# Substitutions in a nanobody directed at a bacterial DUF488 protein

The target, a bacterial DUF488 domain-containing protein, is represented by this sequence: MEVVIKRIYSNADAGDGARVLIDRLWPRGVRKEAAEIDLWLKSAAPSPELRTRWHADPAGHEPEHFAAFAAAYREELSQGEARDAVDQLVQLARNSKRLTLLYASRNETTNHAMVLRDAVLQRAAESGAELFSENLA

The starting binder is a nanobody (VHH) of 118 residues: EVQLQASGGGLVQPGGSLRLSCAASGITDIIMRMSWYRQAPGKQREVVATISRGGRTNYQDSVEGRFTISRDMAKNTVYLQMNSLKPEDTAVYFCNALTVGRDVDEYWGQGTQVTVSS

Modelled complex:
Amino acid sequence: MEVVIKRIYSNADAGDGARVLIDRLWPRGVRKEAAEIDLWLKSAAPSPELRTRWHADPAGHEPEHFAAFAAAYREELSQGEARDAVDQLVQLARNSKRLTLLYASRNETTNHAMVLRDAVLQRAAESGAELFSENLA
Amino acid sequence: EVQLQASGGGLVQPGGSLRLSCAASGITDIIMRMSWYRQAPGKQREVVATISRGGRTNYQDSVEGRFTISRDMAKNTVYLQMNSLKPEDTAVYFCNALTVGRDVDEYWGQGTQVTVSS
Repeated sequence: MEVVIKRIYSNADAGDGARVLIDRLWPRGVRKEAAEIDLWLKSAAPSPELRTRWHADPAGHEPEHFAAFAAAYREELSQGEARDAVDQLVQLARNSKRLTLLYASRNETTNHAMVLRDAVLQRAAESGAELFSENLA
Repeated sequence: EVQLQASGGGLVQPGGSLRLSCAASGITDIIMRMSWYRQAPGKQREVVATISRGGRTNYQDSVEGRFTISRDMAKNTVYLQMNSLKPEDTAVYFCNALTVGRDVDEYWGQGTQVTVSS
């Protein structure tokens, strides 16, 4: 199971496997017919409130500011529709050789997609741990 | 109830052509991909061609350039155009769909026999 992130503006590759857009808004300049996405999963994206707060921060990509954003986003991913979205992504990753999470942000090293990728990988690992913990309870 | 109905198999001479069809019915979830697999006698089932919801296609090396996968999204139907058929293409061909709803599910059709013999 591989989970990778990729800008939606990069060329689609045969090895991308399942291609899932995880932005809340449709990327500018991309026609839906030409996007080569398999699923647009808005519920995996940061909430509108969290996105607005992060975009309003001119220092948002600085390590401490990004860490605060990432912590808030991880909290969103632990509950509600975002939690269900992470579970769905884990299932897709297990049924594909690769899951490619697509995003539009220009900053390829500090973005929500890397936080989501890590959440998917952690949730997959916890599925094994949860099964073991049920035997102890 | 989900059903995948494959058809279009038959007996052809080497160098001939066949077109397989697979119609999916009863699917209420998103179809993420549809695929053709084949299984020759005494061999493991292998993927032949895949078309994703986004329209991207992939082919097994031995059929690339000879086989073409396509779809009709309005009919939930996938096709396999098989040209320049060889005896080694003889197999039972199966269609497959991967769906996404609350769960991710995989569905298989009944096979259709393709025989390439002089």

Numbering is sequential along each chain and follows no antibody scheme. All structures and binding outcomes below are calculated, and none has been measured.

The site combines a target helix carrying Q88, Q91, L92 and N95 with a loop around D38 and L39, beside G17 and R19. Initially, the binder's CDR3 lies along the helix, CDR2 hydrogen-bonds to D38 and G17, and M32 of CDR1 bridges loop and helix. Each mutant is built on, and compared with, the best design so far, called the reference.

## R102→K

R102→K is predicted to improve binding. The CDR3 arginine only grazes target Q91, and lysine only grazes Q88. The positive charge is conserved, and such marginal contacts do not explain the gain. This mutant becomes the reference.

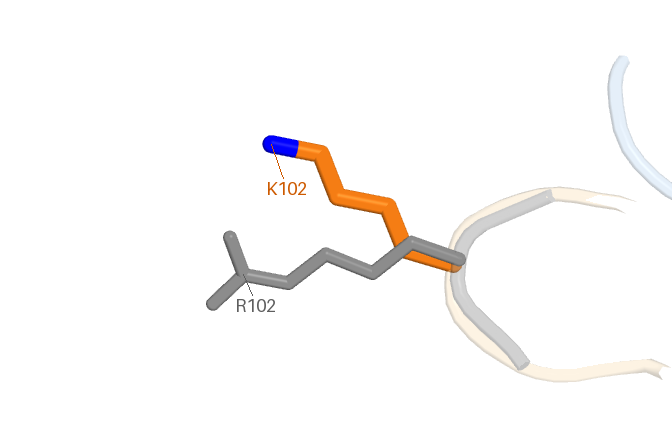
R102→K, with the old side chain gray and the new one orange; target residues, blue in close-ups, are too distant to appear here. Only one of the repeated predictions is pictured each time, with dashes for its possible hydrogen bonds; only those that persist from model to model count as bonds in the text.

## V104→S

With V104→S, predicted affinity is far lower. In CDR3, valine rests against target Q91, L92 and N95, while its backbone hydrogen-bonds to Q91. The mutant cannot be placed reliably, but small, polar serine plausibly leaves this patch poorly covered. Valine stays.

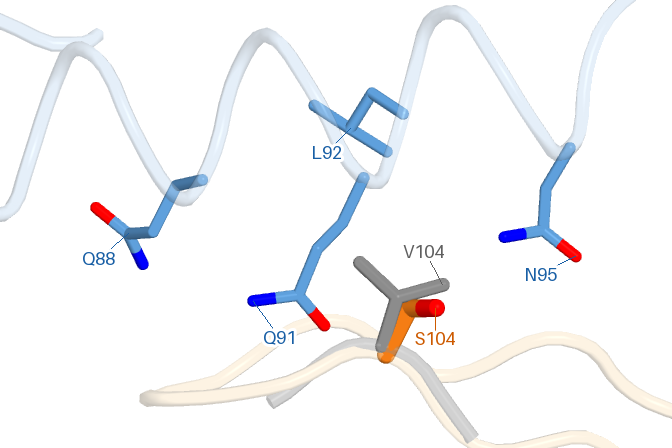
V104→S laid onto the earlier pose, beside target Q88, Q91, L92 and N95.

## D103→T

D103→T leaves predicted binding essentially unchanged. Both side chains merely brush target Q91, suggesting that a negative charge matters little at this CDR3 position. The reference is retained.

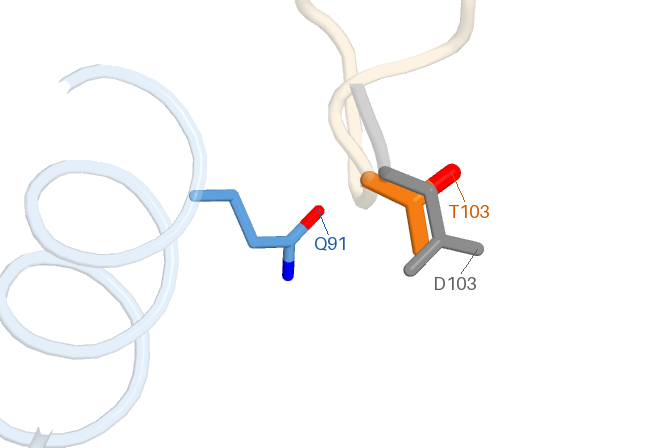
D103→T beside target Q91.

## D103→S

The calculation is likewise indifferent to D103→S. Serine has the same faint contact with target Q91 as aspartate, consistent with a peripheral position. It is not adopted.

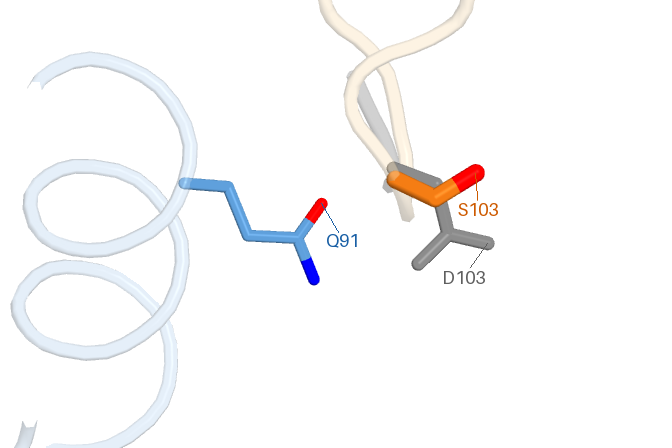
D103→S beside target Q91.

## L98→F

L98→F is predicted to bind far more weakly. The CDR3 leucine sits against target N95, whereas the phenylalanine mutant has no dependable pose. A rigid ring may be too bulky here, so leucine remains.

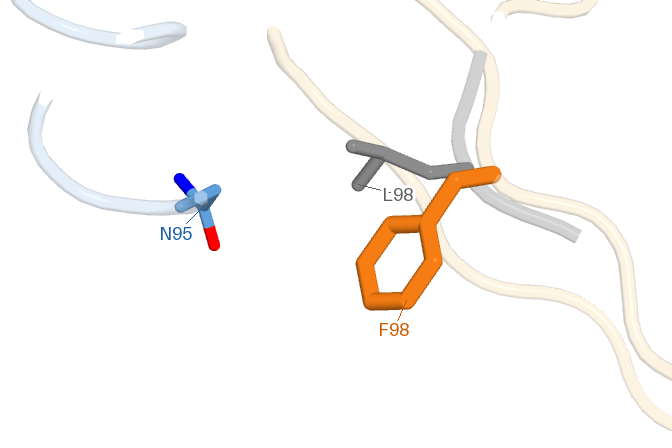
L98→F beside target N95.

## R53→D, D103→T and V104→S

Together, R53→D, D103→T and V104→S are favored by the calculation. In CDR2, R53 lay against target D38 and hydrogen-bonded to its backbone; D53 pairs backbone to backbone with D38 and touches L39. S104 gives up valine's packing but keeps the backbone bond to Q91 and adds a hydrogen bond to N95. T103 remains peripheral.

The pose shifts. Binder I30 reaches target L39 and Q88, and S52 settles against D38, while M32 leaves D38 and L39, and R33 loses its bond to the N95 backbone. Since V104→S alone is strongly disfavored, serine's value appears to depend on its surroundings. D53 may enable the new arrangement, but it is not tested alone. All three substitutions are carried forward.

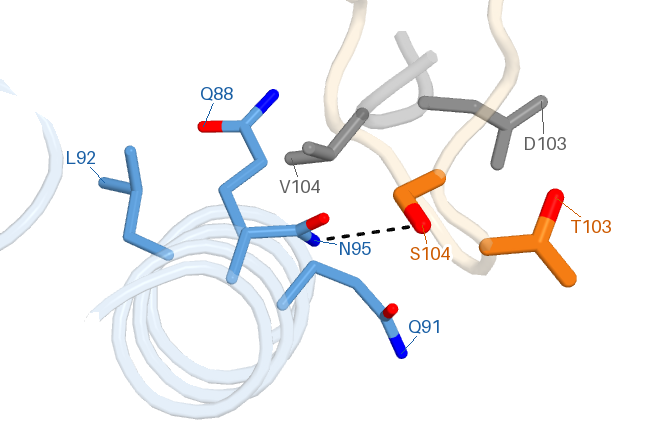
V104→S and D103→T beside target Q88, Q91, L92 and N95.

## D53→N

Predicted affinity falls sharply with D53→N. Asparagine preserves the contacts with target D38 and L39 and adds a hydrogen bond to the W40 backbone. Elsewhere, binder M32 regains D38 and S52 bonds to the I37 backbone, but the S52–D38 and R56–G17 hydrogen bonds disappear, as does L98's contact with N95. Replacing the carboxylate with an amide seems to disturb the wider interface, outweighing the local gain. D53 is kept.

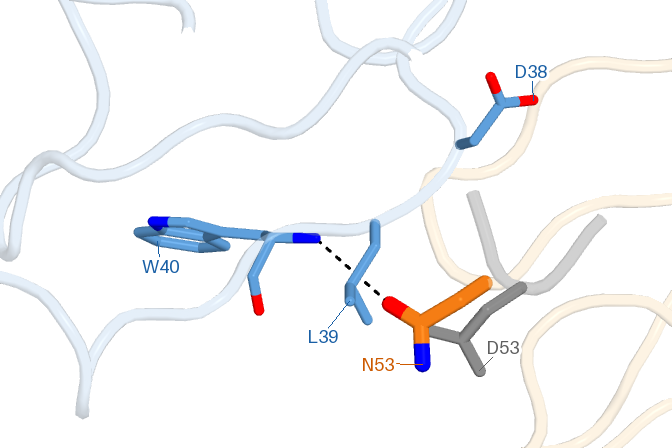
D53→N beside target D38, L39 and W40.

## S52→D, V100→T and G101→P

The combination of S52→D, V100→T and G101→P is predicted to bind much worse, and no pose is trustworthy. Binder S52 hydrogen-bonds to target D38, which would probably repel an aspartate. Threonine makes V100's contact with Q91 and L92 more polar, and proline restricts the backbone where G101 skims the helix. Any of these could be responsible, and none is retained.

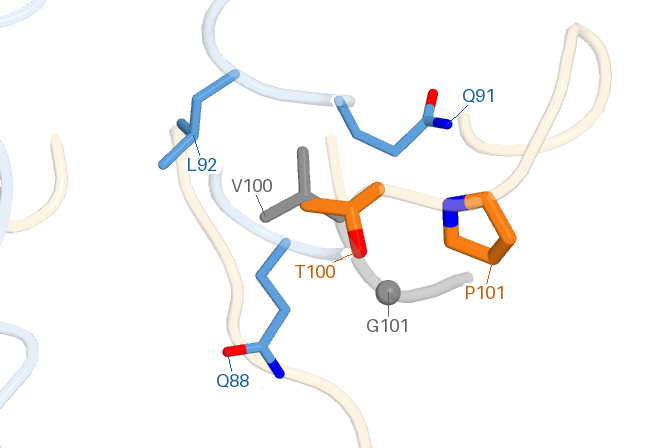
V100→T and G101→P laid onto the earlier pose, beside target Q88, Q91 and L92.

## G54→F

G54→F is predicted to bind more tightly. The CDR2 glycine offers only a backbone hydrogen bond with target D38. Phenylalanine keeps it and lays its ring against W26, I37, D38 and W40, probably burying nonpolar surface that glycine leaves uncovered. Binder S52 also gains a bond to the D38 backbone, although R56 loses touch with E36. The mutant becomes the reference.

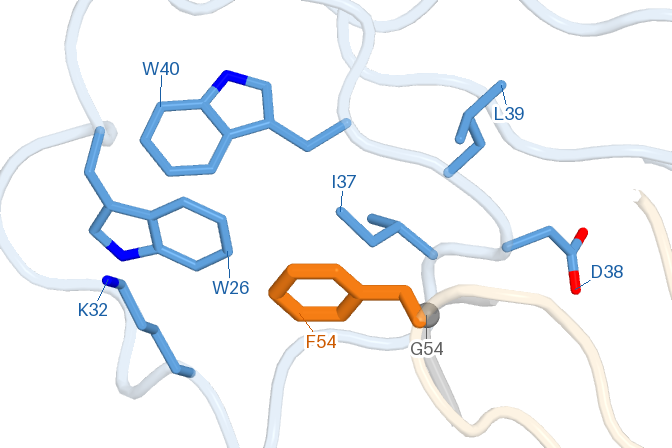
G54→F among target W26, K32, I37, D38, L39 and W40.

## S52→E and R56→S

S52→E with R56→S is strongly disfavored by the calculation, which finds no reliable pose. In the reference, both CDR2 residues hold target D38, S52 through hydrogen bonds and R56 through a salt bridge. R56 also bonds to the G17 backbone and lies along I37 and the like-charged R19. Adding an acid while removing a base plausibly spoils the match to D38, though the two effects cannot be separated. The reference stands.

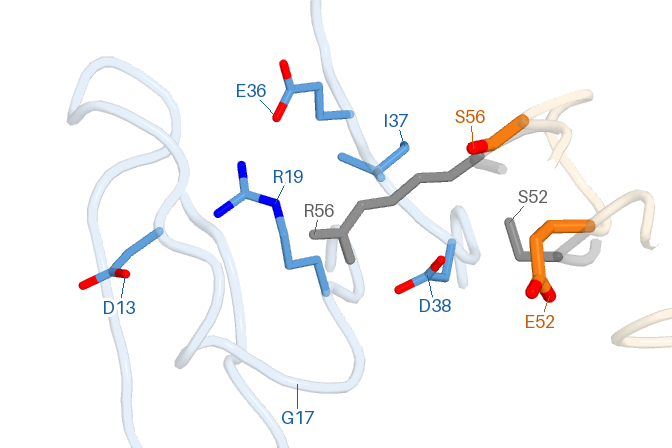
R56→S and S52→E near target G17, R19, I37 and D38.

## R33→T, R56→D and G101→K

Predicted affinity is much lower for R33→T, R56→D and G101→K together, and the binder's placement is uncertain. Binder R33 and G101 have only glancing contacts with the target helix. R56→D is the likeliest cause, since it puts an acid in place of the salt-bridge partner of target D38, but the other substitutions may contribute. All are discarded.

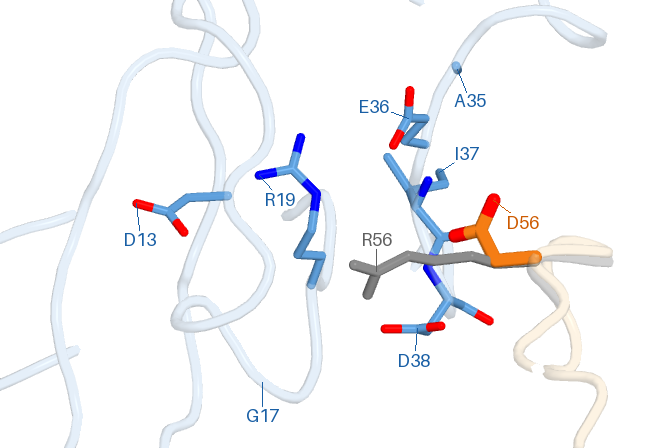
R56→D laid onto the earlier pose, near target G17, R19, I37 and D38.

## M32→F and T103→V

The mutant carrying M32→F and T103→V is predicted to bind better. In CDR1, methionine contacts target L92 and N95; phenylalanine keeps L92 and reaches A18, D38 and L39, while binder I30 withdraws from L39. V103, like threonine, scarcely meets Q91. The contacts point to the ring filling space between loop and helix, although neither substitution is isolated. Both enter the reference.

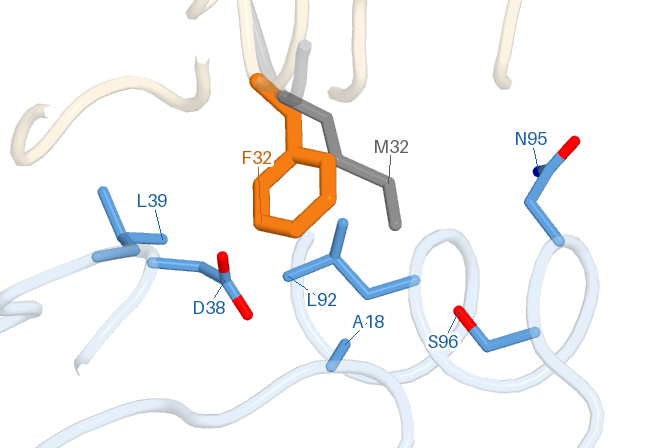
M32→F among target A18, D38, L39, L92, N95 and S96.

## D53→Y, F54→N and V103→L

D53→Y, F54→N and V103→L together are predicted to impair binding severely. Y53 reproduces aspartate's contacts without its charge, and L103 stays marginal. N54 touches target L39 and bonds to the W40 backbone, but loses the ring's packing against W26, K32 and W40. Binder S52 also loses its bond to the D38 backbone. Removing either the ring at 54 or the charge at 53 could explain the decline. The reference is unchanged.

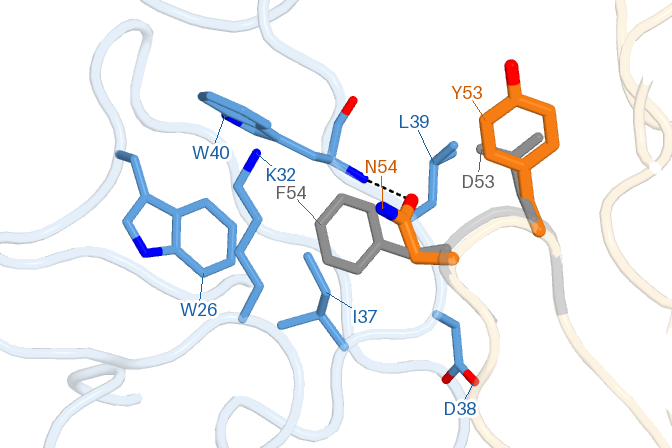
F54→N and D53→Y near target W26, K32, I37, D38, L39 and W40.

## E106→Y

Predicted affinity is higher with E106→Y. The CDR3 glutamate has no lasting contact with the target, whereas tyrosine both leans on N95 and hydrogen-bonds to it. Binder V100 additionally reaches Q88. A ring bearing a hydroxyl appears well suited to the flat, polar amide of N95, and the substitution is kept.

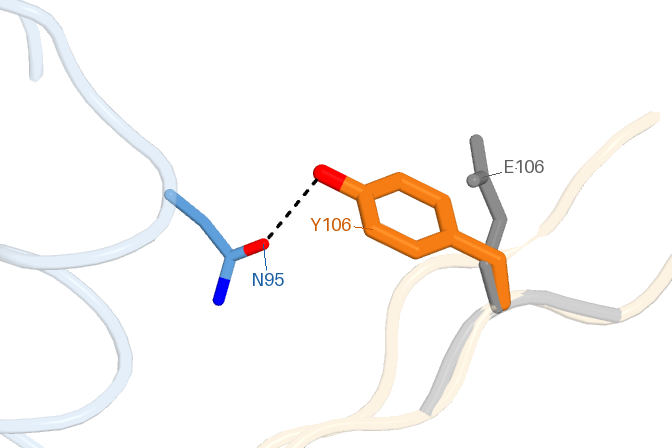
E106→Y beside target N95.

## R56→Y

R56→Y is predicted to bind far worse. Arginine's salt bridge to target D38, bond to G17 and packing against R19 and I37 give way to no persistent contact. The pose shifts, and binder V100 loses Q88. This single substitution supports the inference that R56 anchors CDR2 despite the nearby positive charge of R19. Arginine stays.

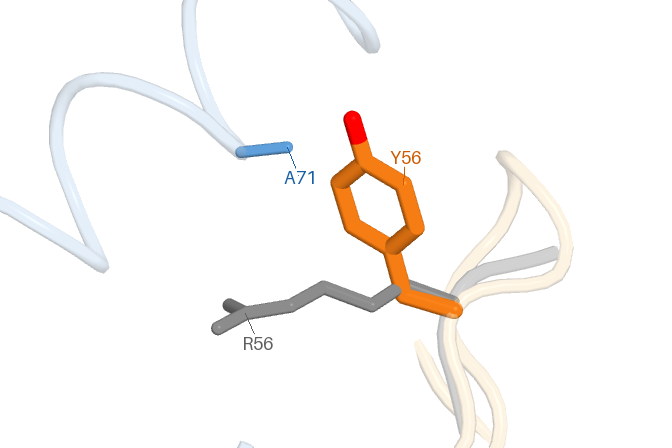
R56→Y with the old binder laid onto the new pose, near target A71.

## The resulting design

The best design carries M32→F, R53→D, G54→F, R102→K, D103→V, V104→S and E106→Y. Its modelled interface is confident, and it is predicted to bind far better than the starting nanobody.

Its sequence is: EVQLQASGGGLVQPGGSLRLSCAASGITDIIFRMSWYRQAPGKQREVVATISDFGRTNYQDSVEGRFTISRDMAKNTVYLQMNSLKPEDTAVYFCNALTVGKVSDYYWGQGTQVTVSS

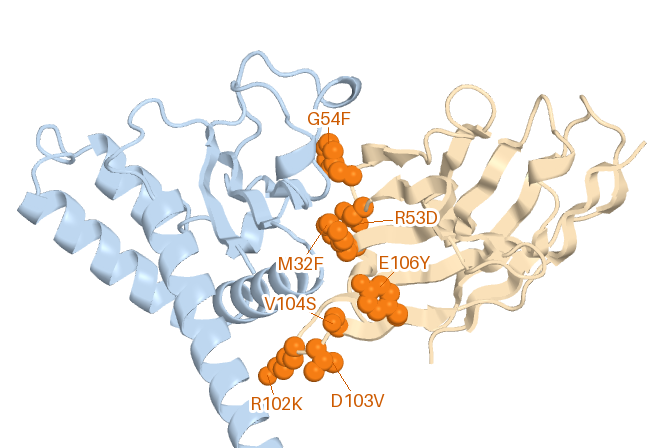
The final complex, with the target pale blue, the binder pale orange and the substituted side chains as orange spheres.

## What the predictions favor

At the target loop, the predictions favor a CDR2 organized around D38: a small hydrogen-bonding serine at binder position 52, aspartate at 53, and arginine at 56 for the salt bridge. Phenylalanine at 54 covers target W26, I37 and W40, and the favored design has another at 32, spanning L39 and L92.

Along the target helix, they favor aliphatic leucine and valine at binder positions 98 and 100, and tyrosine at 106 against N95. Serine at 104 bonds to Q91 and N95, but is favored only in company with the substitutions at 53 and 103. Lysine is preferred to arginine at 102, while 103 tolerates several small side chains.

The clearest things to avoid are replacing R56, exchanging D53 for its amide, and placing phenylalanine at 98. Acids at 52 and loss of the ring at 54 also look unfavorable, although that evidence comes partly or wholly from combined substitutions. An added hydrogen bond is not expected to help if it costs the surrounding contacts.